# Designing a minibinder for the helices and loops of SufU

A tryptophan sits near the very start of the target's chain, carrying the largest ring system a protein side chain can offer. That target is SufU, a sulfur transfer protein of Fe-S cluster assembly, from an unclassified Ligilactobacillus.

Target sequence: MEWDELSELYGQVIIERAQDPRWFHPLKGSVQRAVVNPTCGDAFTVAVTWDSNRITGVAITAGDGCMIARAAAAVVCNLVDHQPVEEAQARLRAFTALVTHKRALTTEEQEKLGDGMAFTGVARFPVRVKCALLACEGVQRIIDSNSSR

Starting binder, 64 residues: GPSREERIKYEIAKQFIRDADIFPELKREVEELVAALEAGDDEEFKRRLRAAEDLFAELSRAAQ

Modelled complex:
Amino acid sequence: MEWDELSELYGQVIIERAQDPRWFHPLKGSVQRAVVNPTCGDAFTVAVTWDSNRITGVAITAGDGCMIARAAAAVVCNLVDHQPVEEAQARLRAFTALVTHKRALTTEEQEKLGDGMAFTGVARFPVRVKCALLACEGVQRIIDSNSSR
Amino acid sequence: GPSREERIKYEIAKQFIRDADIFPELKREVEELVAALEAGDDEEFKRRLRAAEDLFAELSRAAQ
């Protein structure tokens, strides 16, 4: 494993987002879901509020994870906060595609992901892909099962 | 204060200290990583980081 690949994984944006406390707090009136990666012990409780078709709040209300998991949780919360549910879903699909390297992202998707583009290198580290997707899966499950589509 | 690169290395070491609580097999590699950080030995830090990430990946795969 080359240093350049490692430095891409542990870049400035990932480290800064892993330390960002903005999204780690209680969220009253939320629907909550625990998500766990049993292989490495990452676990979060993800929380979402919405009215009709717009997300009004998102947070990680409990738990902890590796740097990659915490950074991705912060980026995911930022991507979906105050978005229409359908836009949040599209952004989460784009983030998943980026992290798994399943398809190229359009220029528009790249612009919408913003700091989420720092996760481009995660696909080279399959074990860290699960870390990066933990919070994303939690938010998806909440909004998919509770949205009025 | 410490340079941006020093802060990055410090945060990486903290991550692996946490990982070693999950996988005790990492403890020796994490001790060597921390020692390289404290010594300011960048080339040794890179070697130990590569070893630690590879071992973590192996241990995580085996635990599935």
């Amino acid at each position: 494993m080359e240093w350049d690949e490692l430095s891409e994984l542990y870049g400035q944006v990932i480290i800064e987002r892993a330390q960002d406390p903005r999204w780690f707090h209680p969220l009253k009136g939320s629907v909550q879901r625990a998500v766990v990666n049993p292989t490495c012990g990452d676990a979060f409780t993800v929380a979402v509020t919405w009215d009709s078709n717009r997300i009004t709040g998102v947070a990680i209300t409990a738990g902890d994870g590796c740097m990659i998991a915490r950074a991705a949780a912060a980026v995911v919360c930022n991507l979906v906060d105050h978005q229409p549910v359908e836009e949040a879903q599209a952004r989460l699909r784009a983030f998943t595609a980026l992290v798994t390297h399943k398809r190229a992202l359009t220029t528009e998707e790249q612009e919408k992901l913003g700091d989420g583009m720092a996760f481009t290198g995660v696909a080279r580290f399959p074990v860290r892909v699960k870390c990066a997707l933990l919070a994303c899966e939690g938010v998806q499950r909440i909004i998919d099962s509770n949205s009025s589509r | 204060g410490p340079s941006r690169e020093e802060r990055i290395k410090y945060e990486i070491a903290k991550q692996f200290i946490r990982d070693a609580d999950i996988f005790p097999e990492l403890k020796r590699e994490v001790e060597e990583l921390v020692a390289a950080l404290e010594a300011g030995d960048d080339e040794e830090f890179k070697r130990r980081l590569r070893a630690a990430e590879d071992l973590f990946a192996e241990l995580s795969r085996a635990a599935q």

All structures and outcomes here come from computation, not experiment. Each design changes the incumbent, the best binder so far. We begin with the starting sequence, which has no reliable placement on the target.

## Helices 1 and 3

Problem: Is the Gln15Pro, Phe56Tyr design predicted to bind more strongly or more weakly than the incumbent?

Solution: More weakly. Neither version docks convincingly, so contacts offer no explanation. Proline may disrupt helix 1, though the helix 3 change could also contribute.

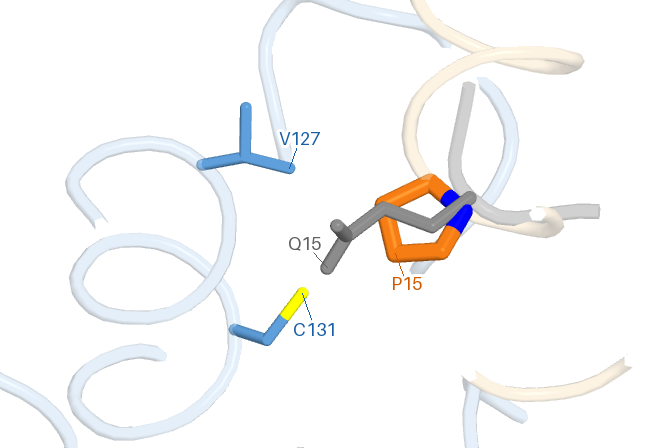
Gln15Pro near target Val127 and Cys131, with the old binder overlaid on the new pose; the old side chain is gray, the new one orange and target residues blue. Each close-up shows one of several predicted models, with close polar atoms joined by dashes; the text counts only contacts that most of the models share.

Problem: Ile12Leu with Glu53Val: good idea or bad idea?

Solution: Neither, really; predicted binding holds steady. The model does settle into a pose, with Leu12 in helix 1 against target Tyr10 and Val53 in helix 3 against target Phe125. Aliphatic side chains suit these rings, but the incumbent stays.

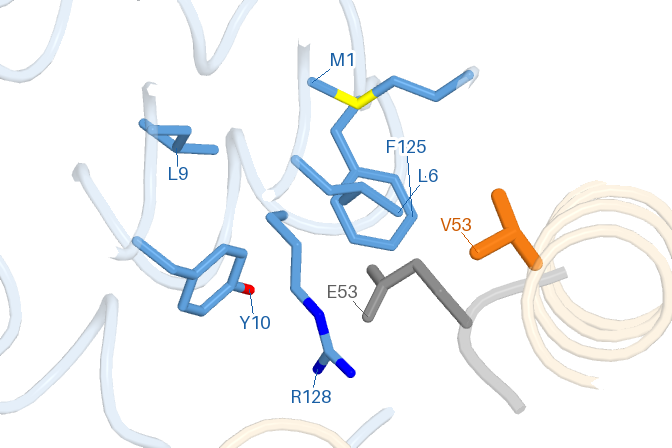
Glu53Val with target Leu6, Leu9, Tyr10 and Phe125.

Problem: Do Ala57Thr and Ser60Thr damage binding?

Solution: They don't; computed binding is stable. Both add branched bulk to helix 3, and the placement remains uncertain.

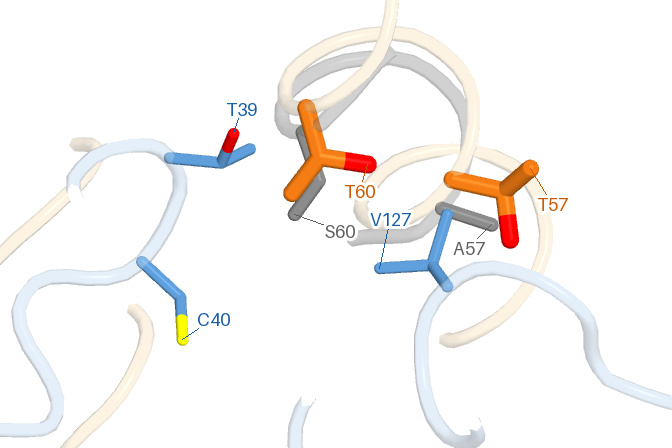
Ala57Thr and Ser60Thr with target Thr39, Cys40 and Val127.

Problem: Would Glu11His and Leu49Asp tighten or loosen the grip?

Solution: Loosen it, the model says. No dependable contacts emerge. Aspartate replaces a hydrophobic side chain in helix 3 with a charge, a plausible cost, but helix 1 loses an acid at the same time.

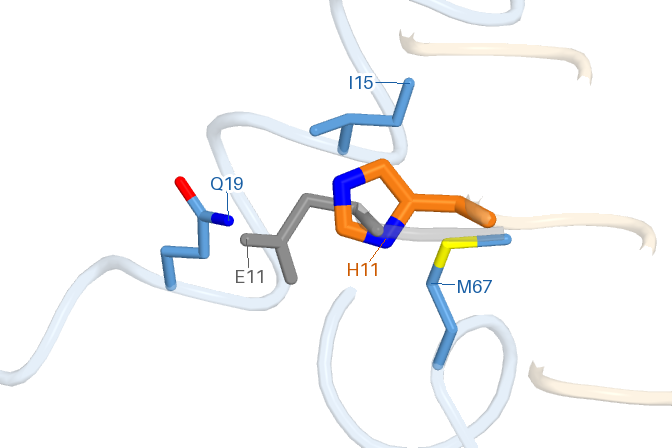
Glu11His with target Ile15, Gln19 and Met67.

Problem: Does Phe16Met make a stronger or weaker binder?

Solution: Neither; it is predicted to be on par. Swapping a ring for a flexible hydrophobic chain in helix 1 leaves the pose unresolved.

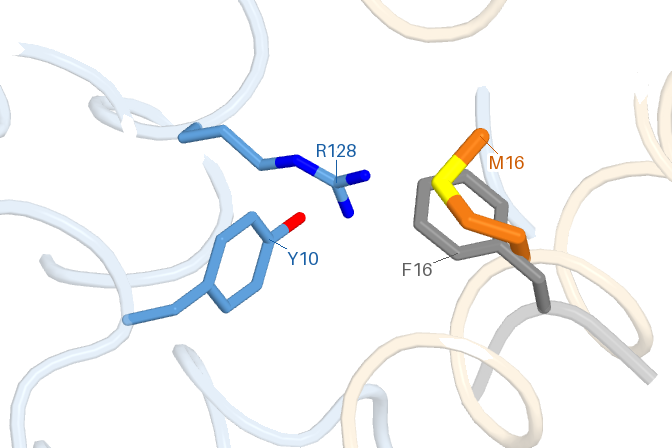
Phe16Met with target Tyr10 and Arg128.

## The binder's helix ends and loops

Problem: Are Arg4Phe and Arg18Tyr a good or bad idea?

Solution: Bad; expected binding drops. Helix 1 trades two positive charges for aromatic rings, and without a trustworthy pose the cause is unclear.

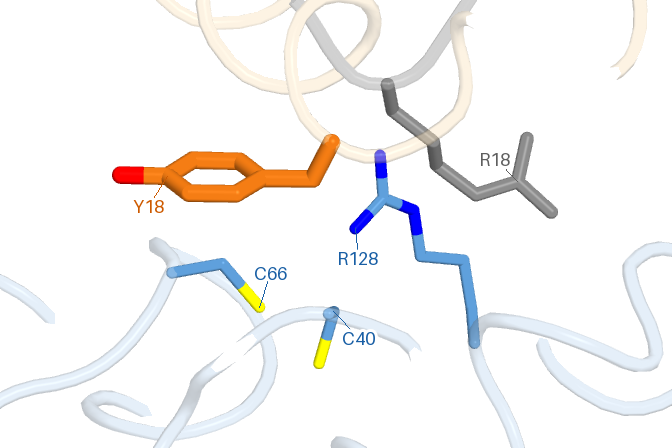
Arg18Tyr near target Cys40, Cys66 and Arg128, with the old binder overlaid.

Problem: Does Gln64Glu harm binding?

Solution: No; modelled binding is about the same. An acid at the binder's C-terminal tip does not settle the docking.

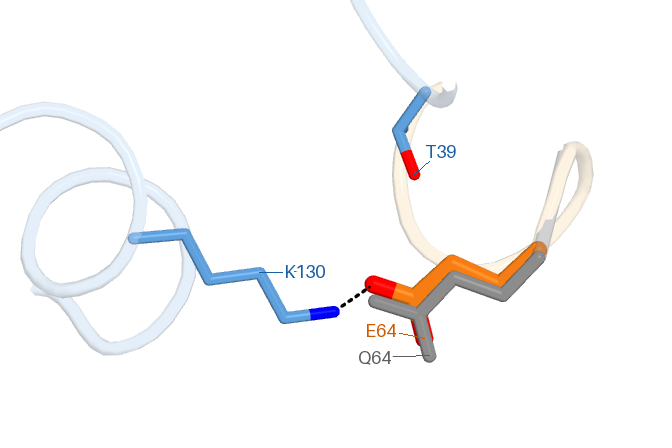
Gln64Glu with target Thr39 and Lys130.

Problem: Do Arg18Thr and Phe23Ser tighten or loosen the hold?

Solution: They are predicted to loosen it. Helix 1 and the following loop each lose a large side chain, but the placement is too uncertain to blame either.

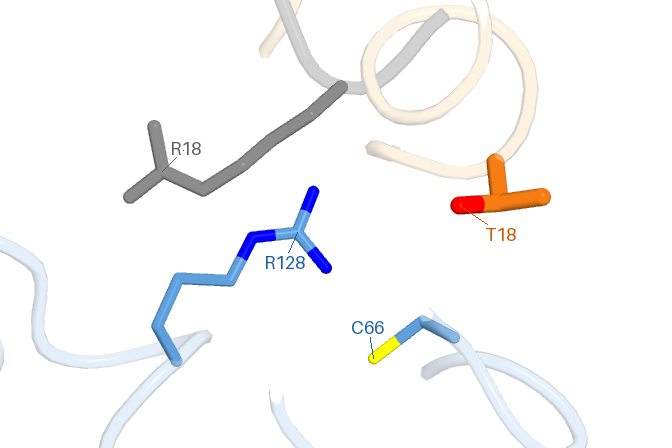
Arg18Thr near target Cys66 and Arg128, with the old binder overlaid.

## Along the two helical faces

Problem: Is the Ile8Val, Arg50Lys design stronger or weaker?

Solution: About level, by prediction. A pose appears, with Val8 in helix 1 touching target Ile15 and Lys50 in helix 3 touching target Met1. These conservative changes still don't displace the incumbent.

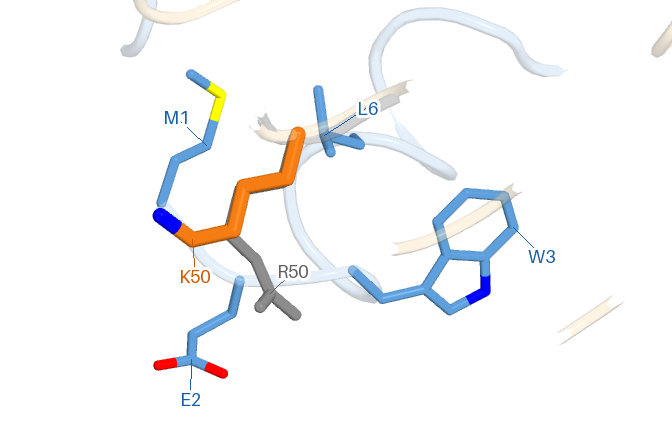
Arg50Lys with target Met1, Glu2, Trp3 and Leu6.

Problem: What about Glu53Lys with Phe56Tyr, good or bad?

Solution: Bad; computed binding falls. Helix 3 gets a reversed charge and an extra hydroxyl, with no reliable contacts to inspect. Both designs containing Tyr56 have lost ground, though neither tests it alone.

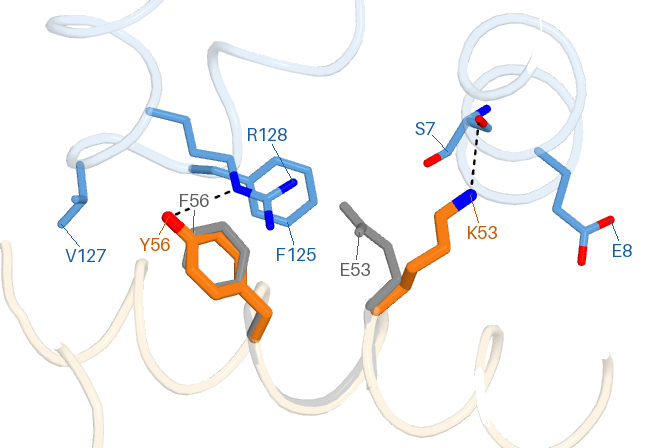
Glu53Lys and Phe56Tyr near target Ser7, Phe125 and Arg128, with the old binder overlaid.

Problem: Do Glu11Asn and Gln15His damage binding?

Solution: They do; predicted binding suffers. Both helix 1 positions stay polar, and the unresolved pose gives no reason for the loss.

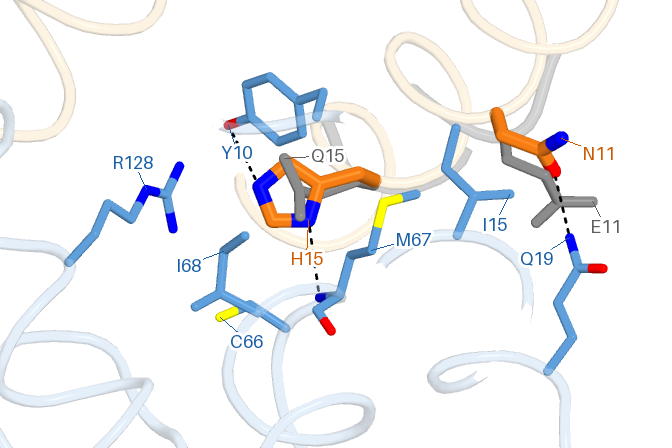
Glu11Asn and Gln15His with target Tyr10, Ile15, Gln19 and Met67.

Problem: Would Gln15Lys and Phe16Ile tighten or loosen the grip?

Solution: Loosen it, in the model. Again there are no firm contacts. Every replacement of Gln15 has fared worse, hinting that glutamine suits this spot, but each came with a second change.

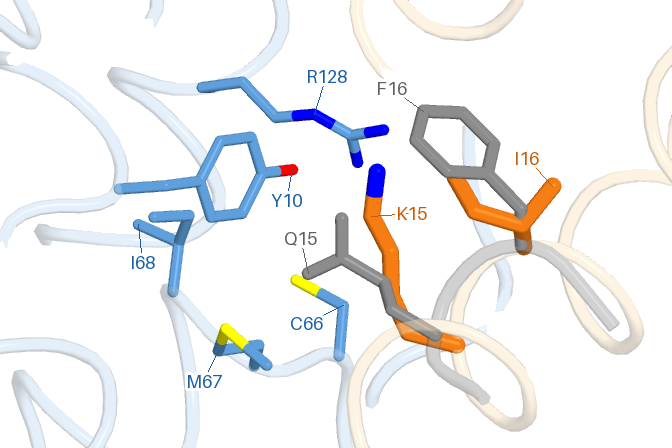
Gln15Lys and Phe16Ile with target Tyr10, Met67 and Arg128.

## The loop after helix 1, and helix 3 to its tip

Problem: Is Phe23Ser alone stronger or weaker than the incumbent?

Solution: Weaker, by prediction. The docking stays uncertain, but the loop may need a bulky hydrophobic residue. This change could account for the earlier loss alongside Arg18Thr.

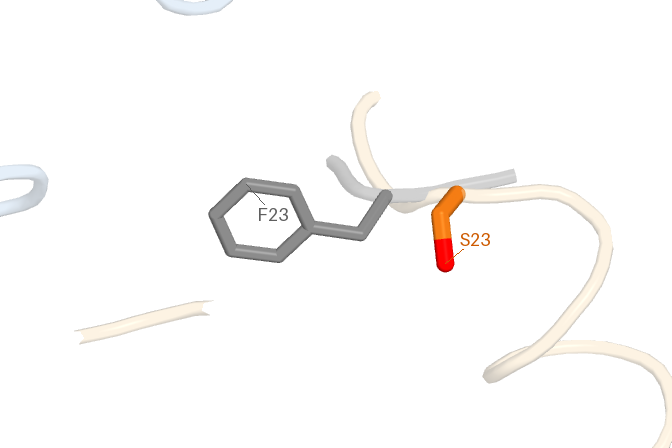
Phe23Ser, with the old binder overlaid and no target residue close enough to draw.

Problem: Glu53Leu with Gln64Val: good idea or bad idea?

Solution: Good; predicted affinity rises, and this becomes the incumbent. The binder now docks in a defined way, with Leu53 against target Ser7 and Phe125, and Val64 against target Pro126. Nonpolar side chains probably suit these rings better than the polar originals. Valine at 53 also reached Phe125 without a gain, so leucine's length, the new tip or both may matter.

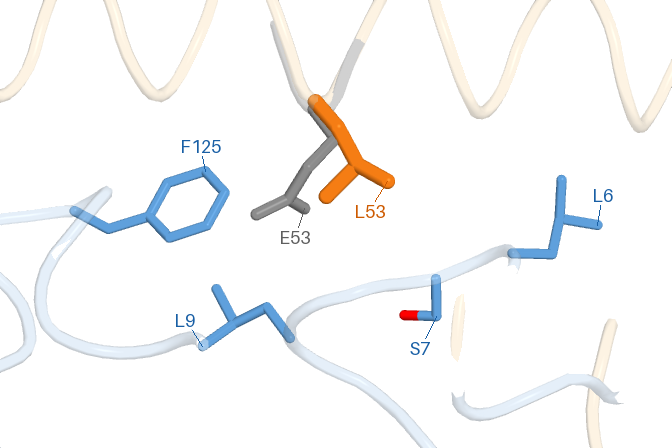
Glu53Leu near target Leu6, Ser7, Leu9 and Phe125, with the old binder overlaid.

## From the start of helix 1 to its loop

Problem: Do Arg4Lys and Phe16Met damage binding?

Solution: They don't; modelled binding improves, and both are carried forward. Arg4 formed a salt bridge with target Glu16, whereas Lys4 only grazes target Gln12. Met16 rests on target Tyr10, as the phenylalanine did. Elsewhere, binder Leu53 gains contact with Tyr10 and binder Phe56 loses target Leu9. These shifts don't clearly explain the gain, and Phe16Met was neutral only on a different background, so neither change earns sole credit.

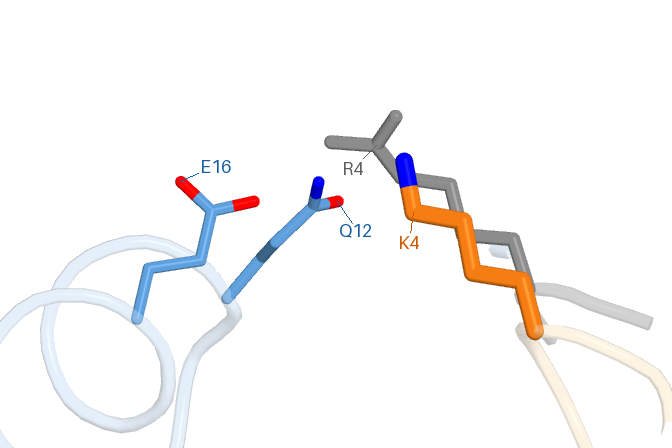
Arg4Lys with target Gln12 and Glu16.

Problem: Would Ile22Glu tighten or loosen the grip?

Solution: Tighten it, the model predicts, giving a new incumbent. Ile22, at the end of helix 1, only brushed target Cys40 and Arg128. Glu22 forms a salt bridge with that arginine, and this charge pairing is the likely benefit. Binder Phe56 also regains target Leu9 and binder Val64 reaches target Val127, while binder Arg18 leaves target Cys66.

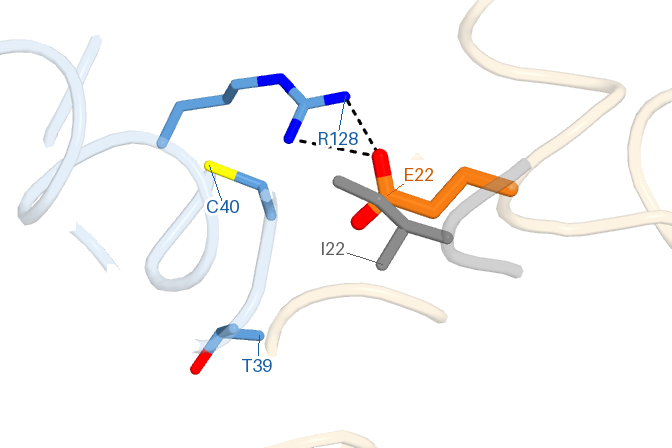
Ile22Glu with target Thr39, Cys40 and Arg128.

Problem: Is the Phe23Leu design stronger or weaker?

Solution: Neither; predicted binding is comparable, so the incumbent stays. Phe23 lies against target Val127, which leucine scarcely reaches. Given serine's earlier loss, hydrophobic bulk may matter more here than that particular contact.

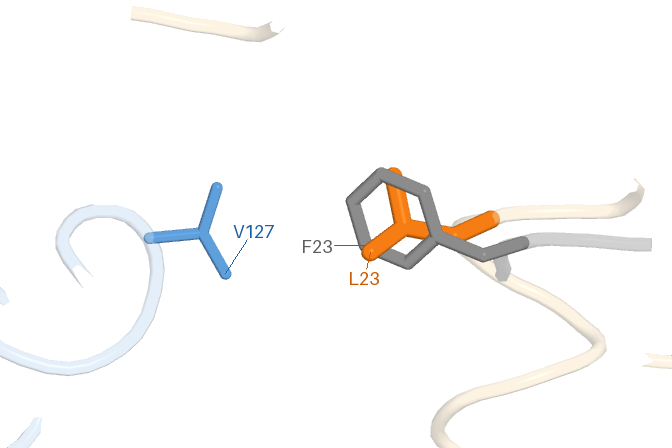
Phe23Leu with target Val127.

## The whole interface

The best design carries Arg4Lys, Phe16Met, Ile22Glu, Glu53Leu and Gln64Val. It is predicted to bind far better than the start, with a confidently modelled interface.

Final binder: GPSKEERIKYEIAKQMIRDADEFPELKREVEELVAALEAGDDEEFKRRLRAALDLFAELSRAAV

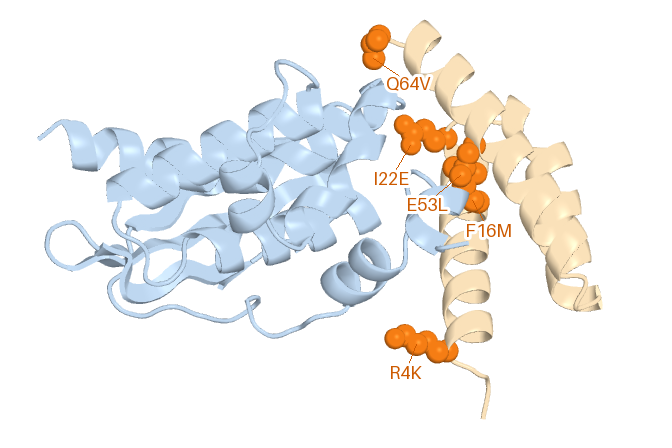
The final complex, with the target pale blue, the binder pale orange and changed side chains as orange spheres.

The predictions favor hydrophobic cover for the target's Phe125, Pro126 and Val127, supplied by binder Leu53, Phe56, Ala57 and Val64, with Phe23 alongside. Binder Ser60 adds a hydrogen bond to the backbone of Val127. Target Trp3 is surrounded by binder Glu5, Ile8, Lys9, Phe45 and Leu49, while target Tyr10 meets binder Gln15 and Met16.

They also favor complementary charges. Binder Asp19 and Glu22 pair with target Arg128, and binder Asp54 with target Arg124. In the final model, binder Lys4 does bridge to target Glu16, and binder Glu11 hydrogen-bonds to target Gln19. Many of these positions were never changed, so their roles rest on the structure alone. Binder Arg61 remains near target Arg124, a possible repulsion left untested.

The clearest thing to avoid is serine at binder position 23. More tentatively, because the evidence comes from paired changes, the predictions discourage replacing Glu11, Gln15 or Arg18, adding a hydroxyl to Phe56, or putting a charge at 49 or 53.